Biochemist: The target is the alpha subunit of prefoldin from Pyrodictiaceae, and the binder is a nanobody. How does the starting design sit?

Target: MPDAVSFYRELEELSQRHAKLVKRLEMYTRRLKVDPSDEELQERVLLYLRKLRVIRNKLIRRLEEGIDFSDQSSASIAAKEGIEILSEYMVLGGLYLEKEALQDVLKLAESKRGARLLETAIEDIKRDIEEVNRLEELLQQLHG

Starting nanobody: EVQLVESGGGLVQAGGSLRLSCVASGITIEDDYLAWYRQPPGNERDWVATIDDDRTKYADSVKGRFTVSRDNAKNTLYLQMNSLEPEDTATYYCWDRDEEIWGQGTLVTVSS

This is the structural model for those sequences.
Amino acid sequence: MPDAVSFYRELEELSQRHAKLVKRLEMYTRRLKVDPSDEELQERVLLYLRKLRVIRNKLIRRLEEGIDFSDQSSASIAAKEGIEILSEYMVLGGLYLEKEALQDVLKLAESKRGARLLETAIEDIKRDIEEVNRLEELLQQLHG
Amino acid sequence: EVQLVESGGGLVQAGGSLRLSCVASGITIEDDYLAWYRQPPGNERDWVATIDDDRTKYADSVKGRFTVSRDNAKNTLYLQMNSLEPEDTATYYCWDRDEEIWGQGTLVTVSS
């Protein structure tokens, strides 16, 4: 069970990497909308879906383990406040944007416009959307 | 099969050079936070160098002598080691922080 200081550091790092990867996914998805049959762009989209999945799974795992908030040191109290702020920004920003991008990818996969590689990943993409919803719920529980 | 495989280690005389490679398979290292660590005989694993996008950082003991780089097209991380010293003797490991995986290591022995 991680303490507040260690989890704050992990959340700060992962939220920054998450934001970067969402921007990458948005860029490749926008380009793929122009020609959904482009296999190289489909491979790039699938790559960033996987990278985002790794980040979500790390965060879900840590949050389901629980976080030890019992330490009353000034560092731990500051970390708890930082966790609440970062959690809110992630829910309202990064995870919201990721969900929109995942929905766009799913539409391309179901579009019958030749996105054959994405078609093989439809169930994975649907599961990714469910995991974003789960992570949003877990982060919101930190606020009470 | 997800793995990192280091190579390029061996025996070299002090003052020499070696180039280590770390080939990734089953994952793509582009945009990942990557690092080299080393474990001297009988000691704990020490950080050597980090690469994140085009930003590099080095431990003080290797700064100016070692260069970390990556080739995304070959899915490979490199460590160029120059002006090697006996205290550089260690098993060198690559690490992908995003994927949380380590390579198996490659032994570098620097003789005096």

Structural biologist: All structures here, and all verdicts on binding, come from computation rather than experiment. Numbering runs sequentially along each chain, not by an antibody scheme.

The binder sets acidic loops against a helical face rich in arginine and lysine. In CDR1, E30 pairs with the target's R44, D31 with K20 and R24, and D32 with K51. In CDR2, D52 meets R17 and D53 meets K20. From CDR3, R97 reaches the target's E13, D98 reaches R17, E99 reaches R50 and E100 reaches K58.

Biochemist: The first candidate is Y33->D + E100->F. How does it fare?

Structural biologist: It is expected to hurt badly, and no reliable pose emerges. The binder's Y33 only grazes R17, but E100 forms salt bridges with the target's K58, R61 and R62. Phenylalanine cannot replace those, a plausible cause, though the edits aren't separated.

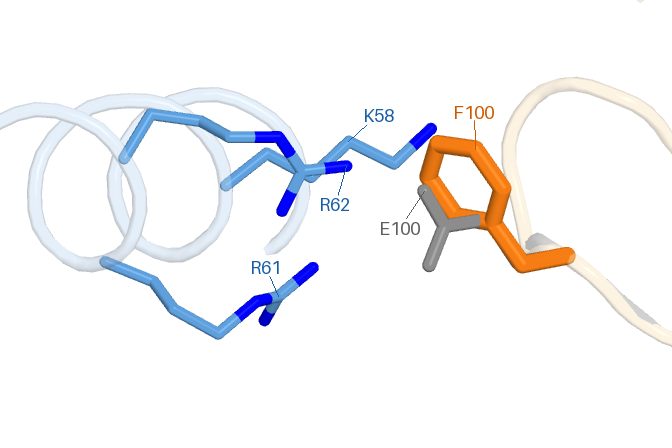
E100->F near the target's K58, R61 and R62, with the old side chain gray, the new one orange and target residues blue. In every panel, a dashed line is a polar contact in that particular model; the discussion ignores those that don't recur across predictions.

Biochemist: What about T28->D + D31->E in CDR1?

Structural biologist: Predicted binding suffers heavily, again without a dependable pose. The binder's T28 rests on L47, while D31 bridges K20 and R24 and hydrogen-bonds to Y48. Both new side chains are acidic, which should suit this surface, so charge doesn't explain the result.

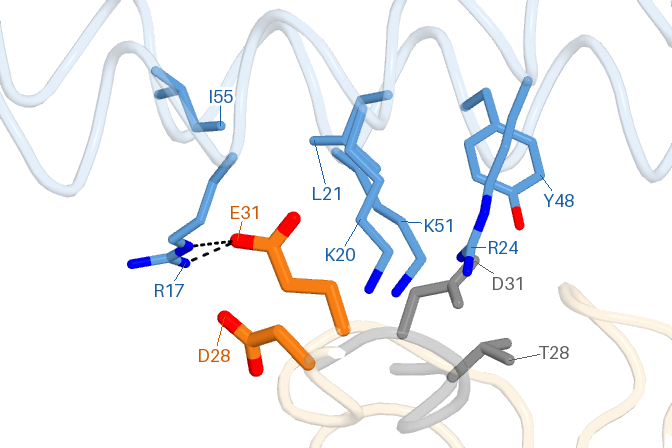
D31->E and T28->D among target residues including K20, R24, Y48 and K51.

Biochemist: And T28->D + E99->L?

Structural biologist: This pair is expected to help, and it becomes the incumbent. The binder's D28 trades threonine's contacts with L47 and K51 for a salt bridge to R44, which E30 relinquishes as the pose shifts. L99 gives up glutamate's bridge to R50 and nestles against L47, R50 and K51. Arginine and lysine have greasy stems that can suit leucine, though neither edit can claim the gain alone.

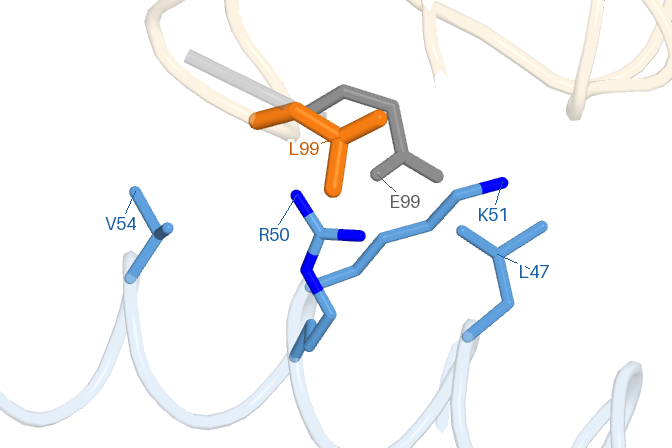
E99->L beside the target's L47, R50, K51 and V54, with the old binder laid onto the new pose.

Biochemist: How does D98->W + E100->Y compare with that?

Structural biologist: We expect it to hurt severely, and the binder has no convincing placement. In the incumbent, D98 pairs with the target's R17 and E100 with K58. Bulky, neutral rings forfeit those charge pairs and may crowd the interface.

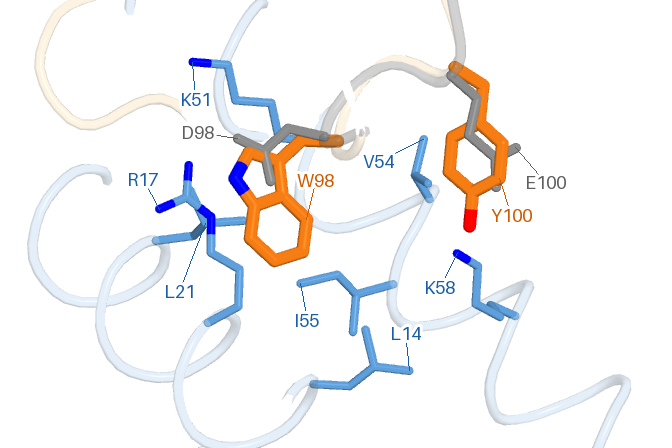
D98->W and E100->Y near target residues including R17, K51, V54 and K58.

Biochemist: Next is R97->S, by itself.

Structural biologist: The expected effect is neutral, so the incumbent stays. The binder's R97 bridges the target's E13 but also lies near the like-charged R17. Serine sheds both interactions and only brushes V54, while the binder's Y33 settles against E13. The losses and gains may cancel.

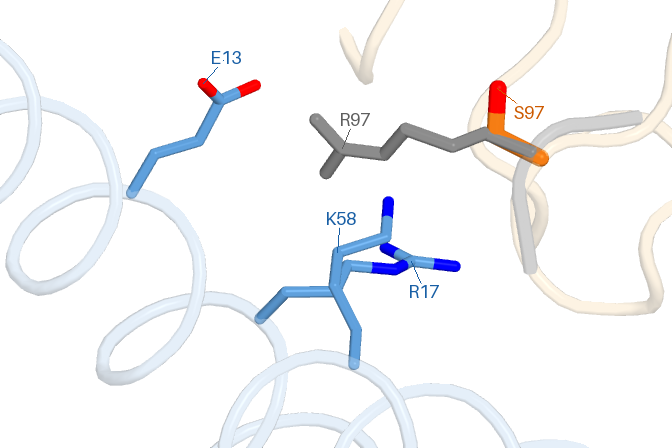
R97->S with the target's E13, R17 and K58.

Biochemist: What happens with I27->V + D98->R?

Structural biologist: It should hurt a great deal, as the prediction finds no firm pose. The binder's I27, in CDR1, leans on L47, and valine has less reach. Arginine at 98 would put positive charge beside the target's R17 and K51. I suspect that repulsion, but it isn't isolated.

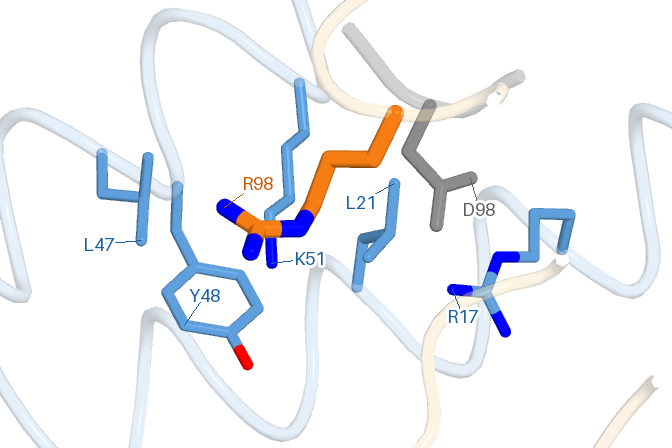
D98->R near target residues including R17, L21 and K51.

Biochemist: And D28->T + L99->V?

Structural biologist: Modelled binding is hurt considerably. Threonine at 28 exchanges the R44 salt bridge for a backbone hydrogen bond with K51. The shorter V99 still touches R50 and K51 but misses L47. Elsewhere, the binder's E100 loses its bridge to K58, and R97 comes close to that same positive residue. Either edit could be responsible.

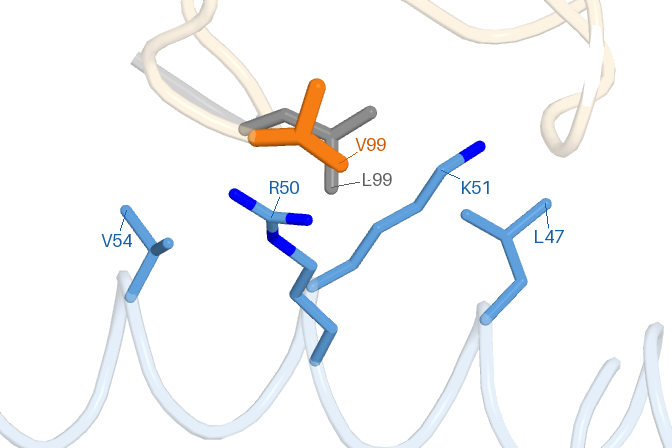
L99->V beside the target's L47, R50, K51 and V54.

Biochemist: Then D98->S + L99->V?

Structural biologist: That is also expected to hurt greatly, leaving no trustworthy pose. Serine cannot make the binder's D98 salt bridge to R17, and valine offers the L47 patch less surface than leucine. Weakening neighboring anchors together may be too much for CDR3.

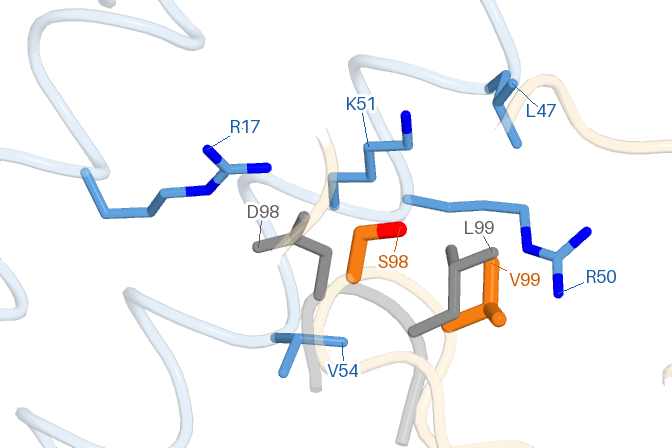
L99->V and D98->S near the target's R17, L47, R50, K51 and V54.

Biochemist: What does L99->D do alone?

Structural biologist: It is predicted to hurt sharply, with no settled pose. An acid looks attractive beside the target's R50 and K51, but leucine packs against them and against L47. Since this edit stands alone, I infer that the spot rewards nonpolar contact more than additional charge.

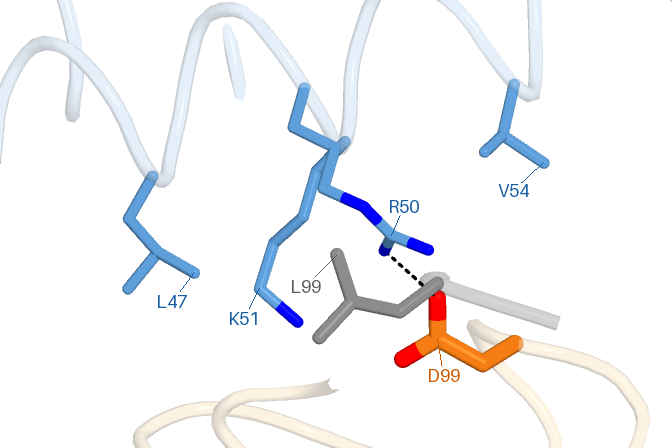
L99->D with the target's L47, R50, K51 and V54.

Biochemist: How about I29->V?

Structural biologist: It is expected to help, and this candidate takes over as incumbent. Neither isoleucine nor valine at this CDR1 position makes lasting contact with the target, so contacts don't explain the gain. An effect on the loop's shape is only a guess.

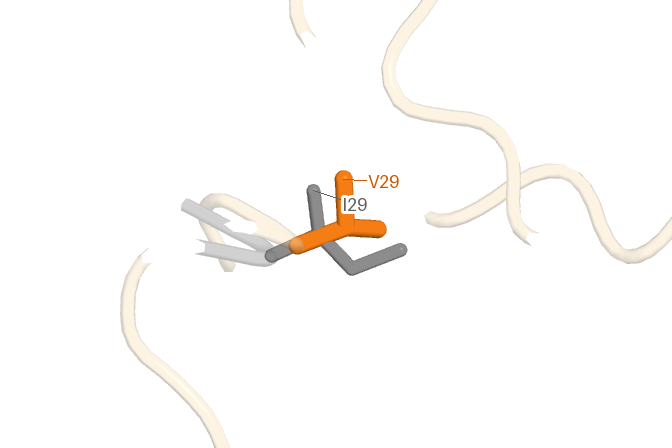
I29->V, with no target residue close enough to be drawn.

Biochemist: And D31->T on that background?

Structural biologist: We expect that to hurt. The binder's D31 packs against R24 and makes backbone hydrogen bonds with R17 and R24. Threonine keeps only the packing, and the binder's D52 loses its bridge to R17. Removing negative charge from such basic surroundings may be the cost.

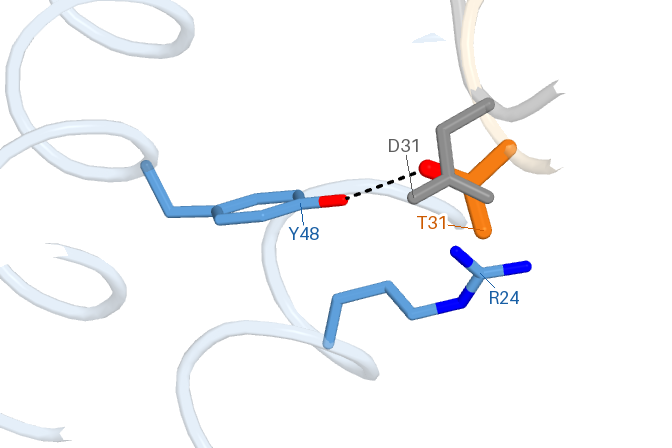
D31->T near the target's R24 and Y48.

Biochemist: What about R97->K + L99->N?

Structural biologist: The pair should hurt substantially, and no credible pose remains. Lysine keeps the charge with which the binder's R97 meets E13, whereas asparagine puts a polar group against the target's L47. Given the aspartate result, position 99 is the likelier culprit.

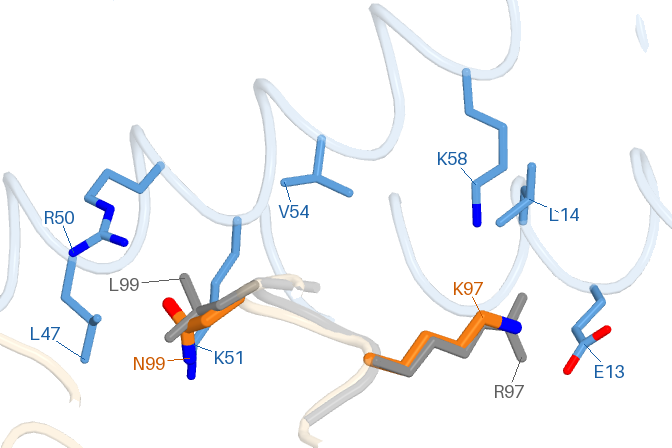
L99->N and R97->K near target residues including E13, L47, R50 and K51.

Biochemist: How does D31->N fare?

Structural biologist: It is predicted to hurt. Asparagine keeps the packing and backbone hydrogen bond with the target's R24 but loses the bond with R17, and the binder's R97 stops packing against E13. Asparagine is nearly aspartate's shape, so this and the threonine result suggest that the charge matters.

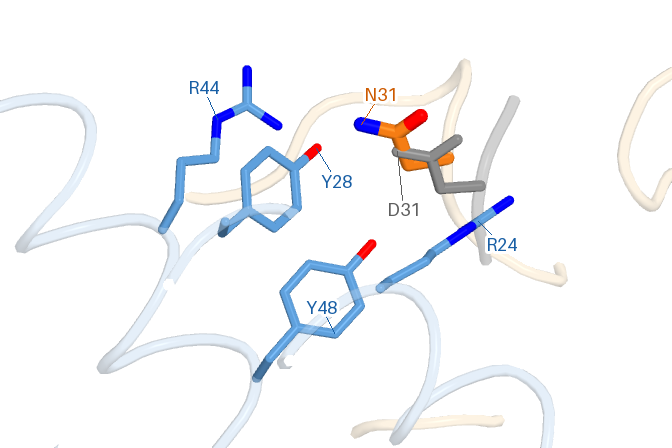
D31->N with the target's R24, Y28, R44 and Y48.

Biochemist: And R97->V + D98->N?

Structural biologist: Expect it to hurt markedly. The binder's V97 loses the E13 salt bridge and makes a backbone hydrogen bond with R17. N98 packs against L21 and K51 but holds R17 by a hydrogen bond instead of a salt bridge. The binder's D52 also shifts its bridge from R17 to K20. Since serine was tolerated at 97, I suspect the lost charge at 98.

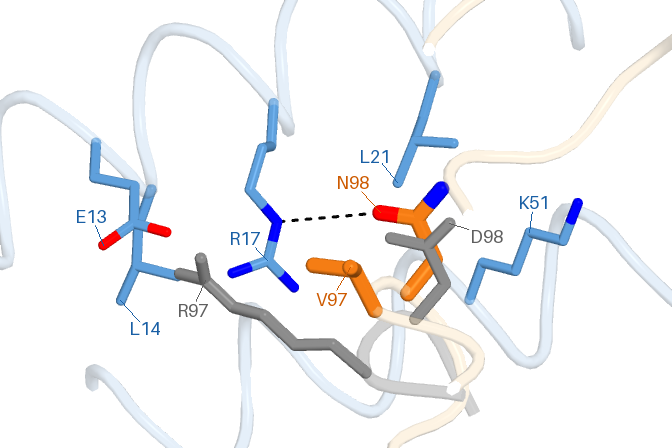
D98->N and R97->V among target residues including E13, R17, L21 and K51.

Biochemist: What about D31->E + R97->S?

Structural biologist: Together they are expected to help, giving a new incumbent. The binder's E31 keeps aspartate's contacts with R17 and R24, and its longer side chain adds hydrogen bonds to the target's Y28 and Y48 and a salt bridge to R44. S97 gives up E13, which now hydrogen-bonds to the binder's Y33, and D52 gains a bridge to K20.

R97->S was neutral earlier, which points toward glutamate, though that isn't proven on this background. D31->E also appeared in a poor candidate made from the starting design, so context seems to matter.

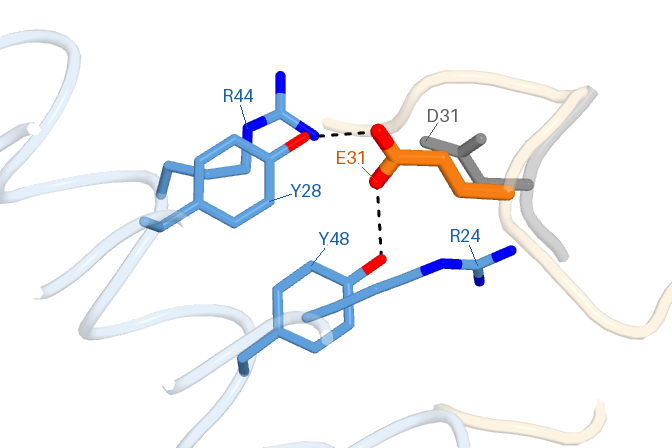
D31->E with the target's R24, Y28, R44 and Y48.

Biochemist: Which design comes out best overall?

Structural biologist: That one, carrying T28->D + I29->V + D31->E + R97->S + E99->L. Its modelled interface is confident, and it is predicted to bind far better than the start.

Final nanobody: EVQLVESGGGLVQAGGSLRLSCVASGIDVEEDYLAWYRQPPGNERDWVATIDDDRTKYADSVKGRFTVSRDNAKNTLYLQMNSLEPEDTATYYCWDSDLEIWGQGTLVTVSS

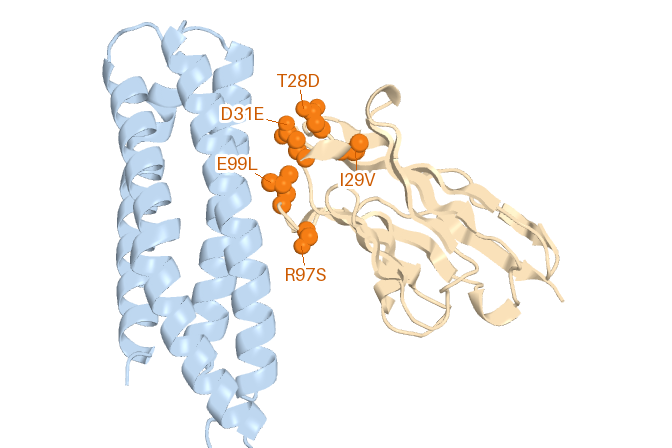
The whole final complex, with the target pale blue, the binder pale orange and side chains that differ from the start as orange spheres.

Biochemist: So what does this target want from a binder?

Structural biologist: The predictions favor acids matched to its basic side chains, alongside a hydrophobic anchor. In CDR1, the binder's D28 and E31 meet R44, with E31 also reaching the target's tyrosines, and D32 meets K51. In CDR2, D52 and D53 cover R17, K20 and R24. In CDR3, D98 holds R17 and E100 holds K58, while leucine at 99 lies against L47 and probably the stems of R50 and K51. Position 97 can be small, and valine is favored over isoleucine at 29.

They disfavor neutralizing 31 or putting a short polar residue at 99. Replacing the acids at 98 or 100, or shortening 99 to valine, also looks risky, although those edits only appear alongside others.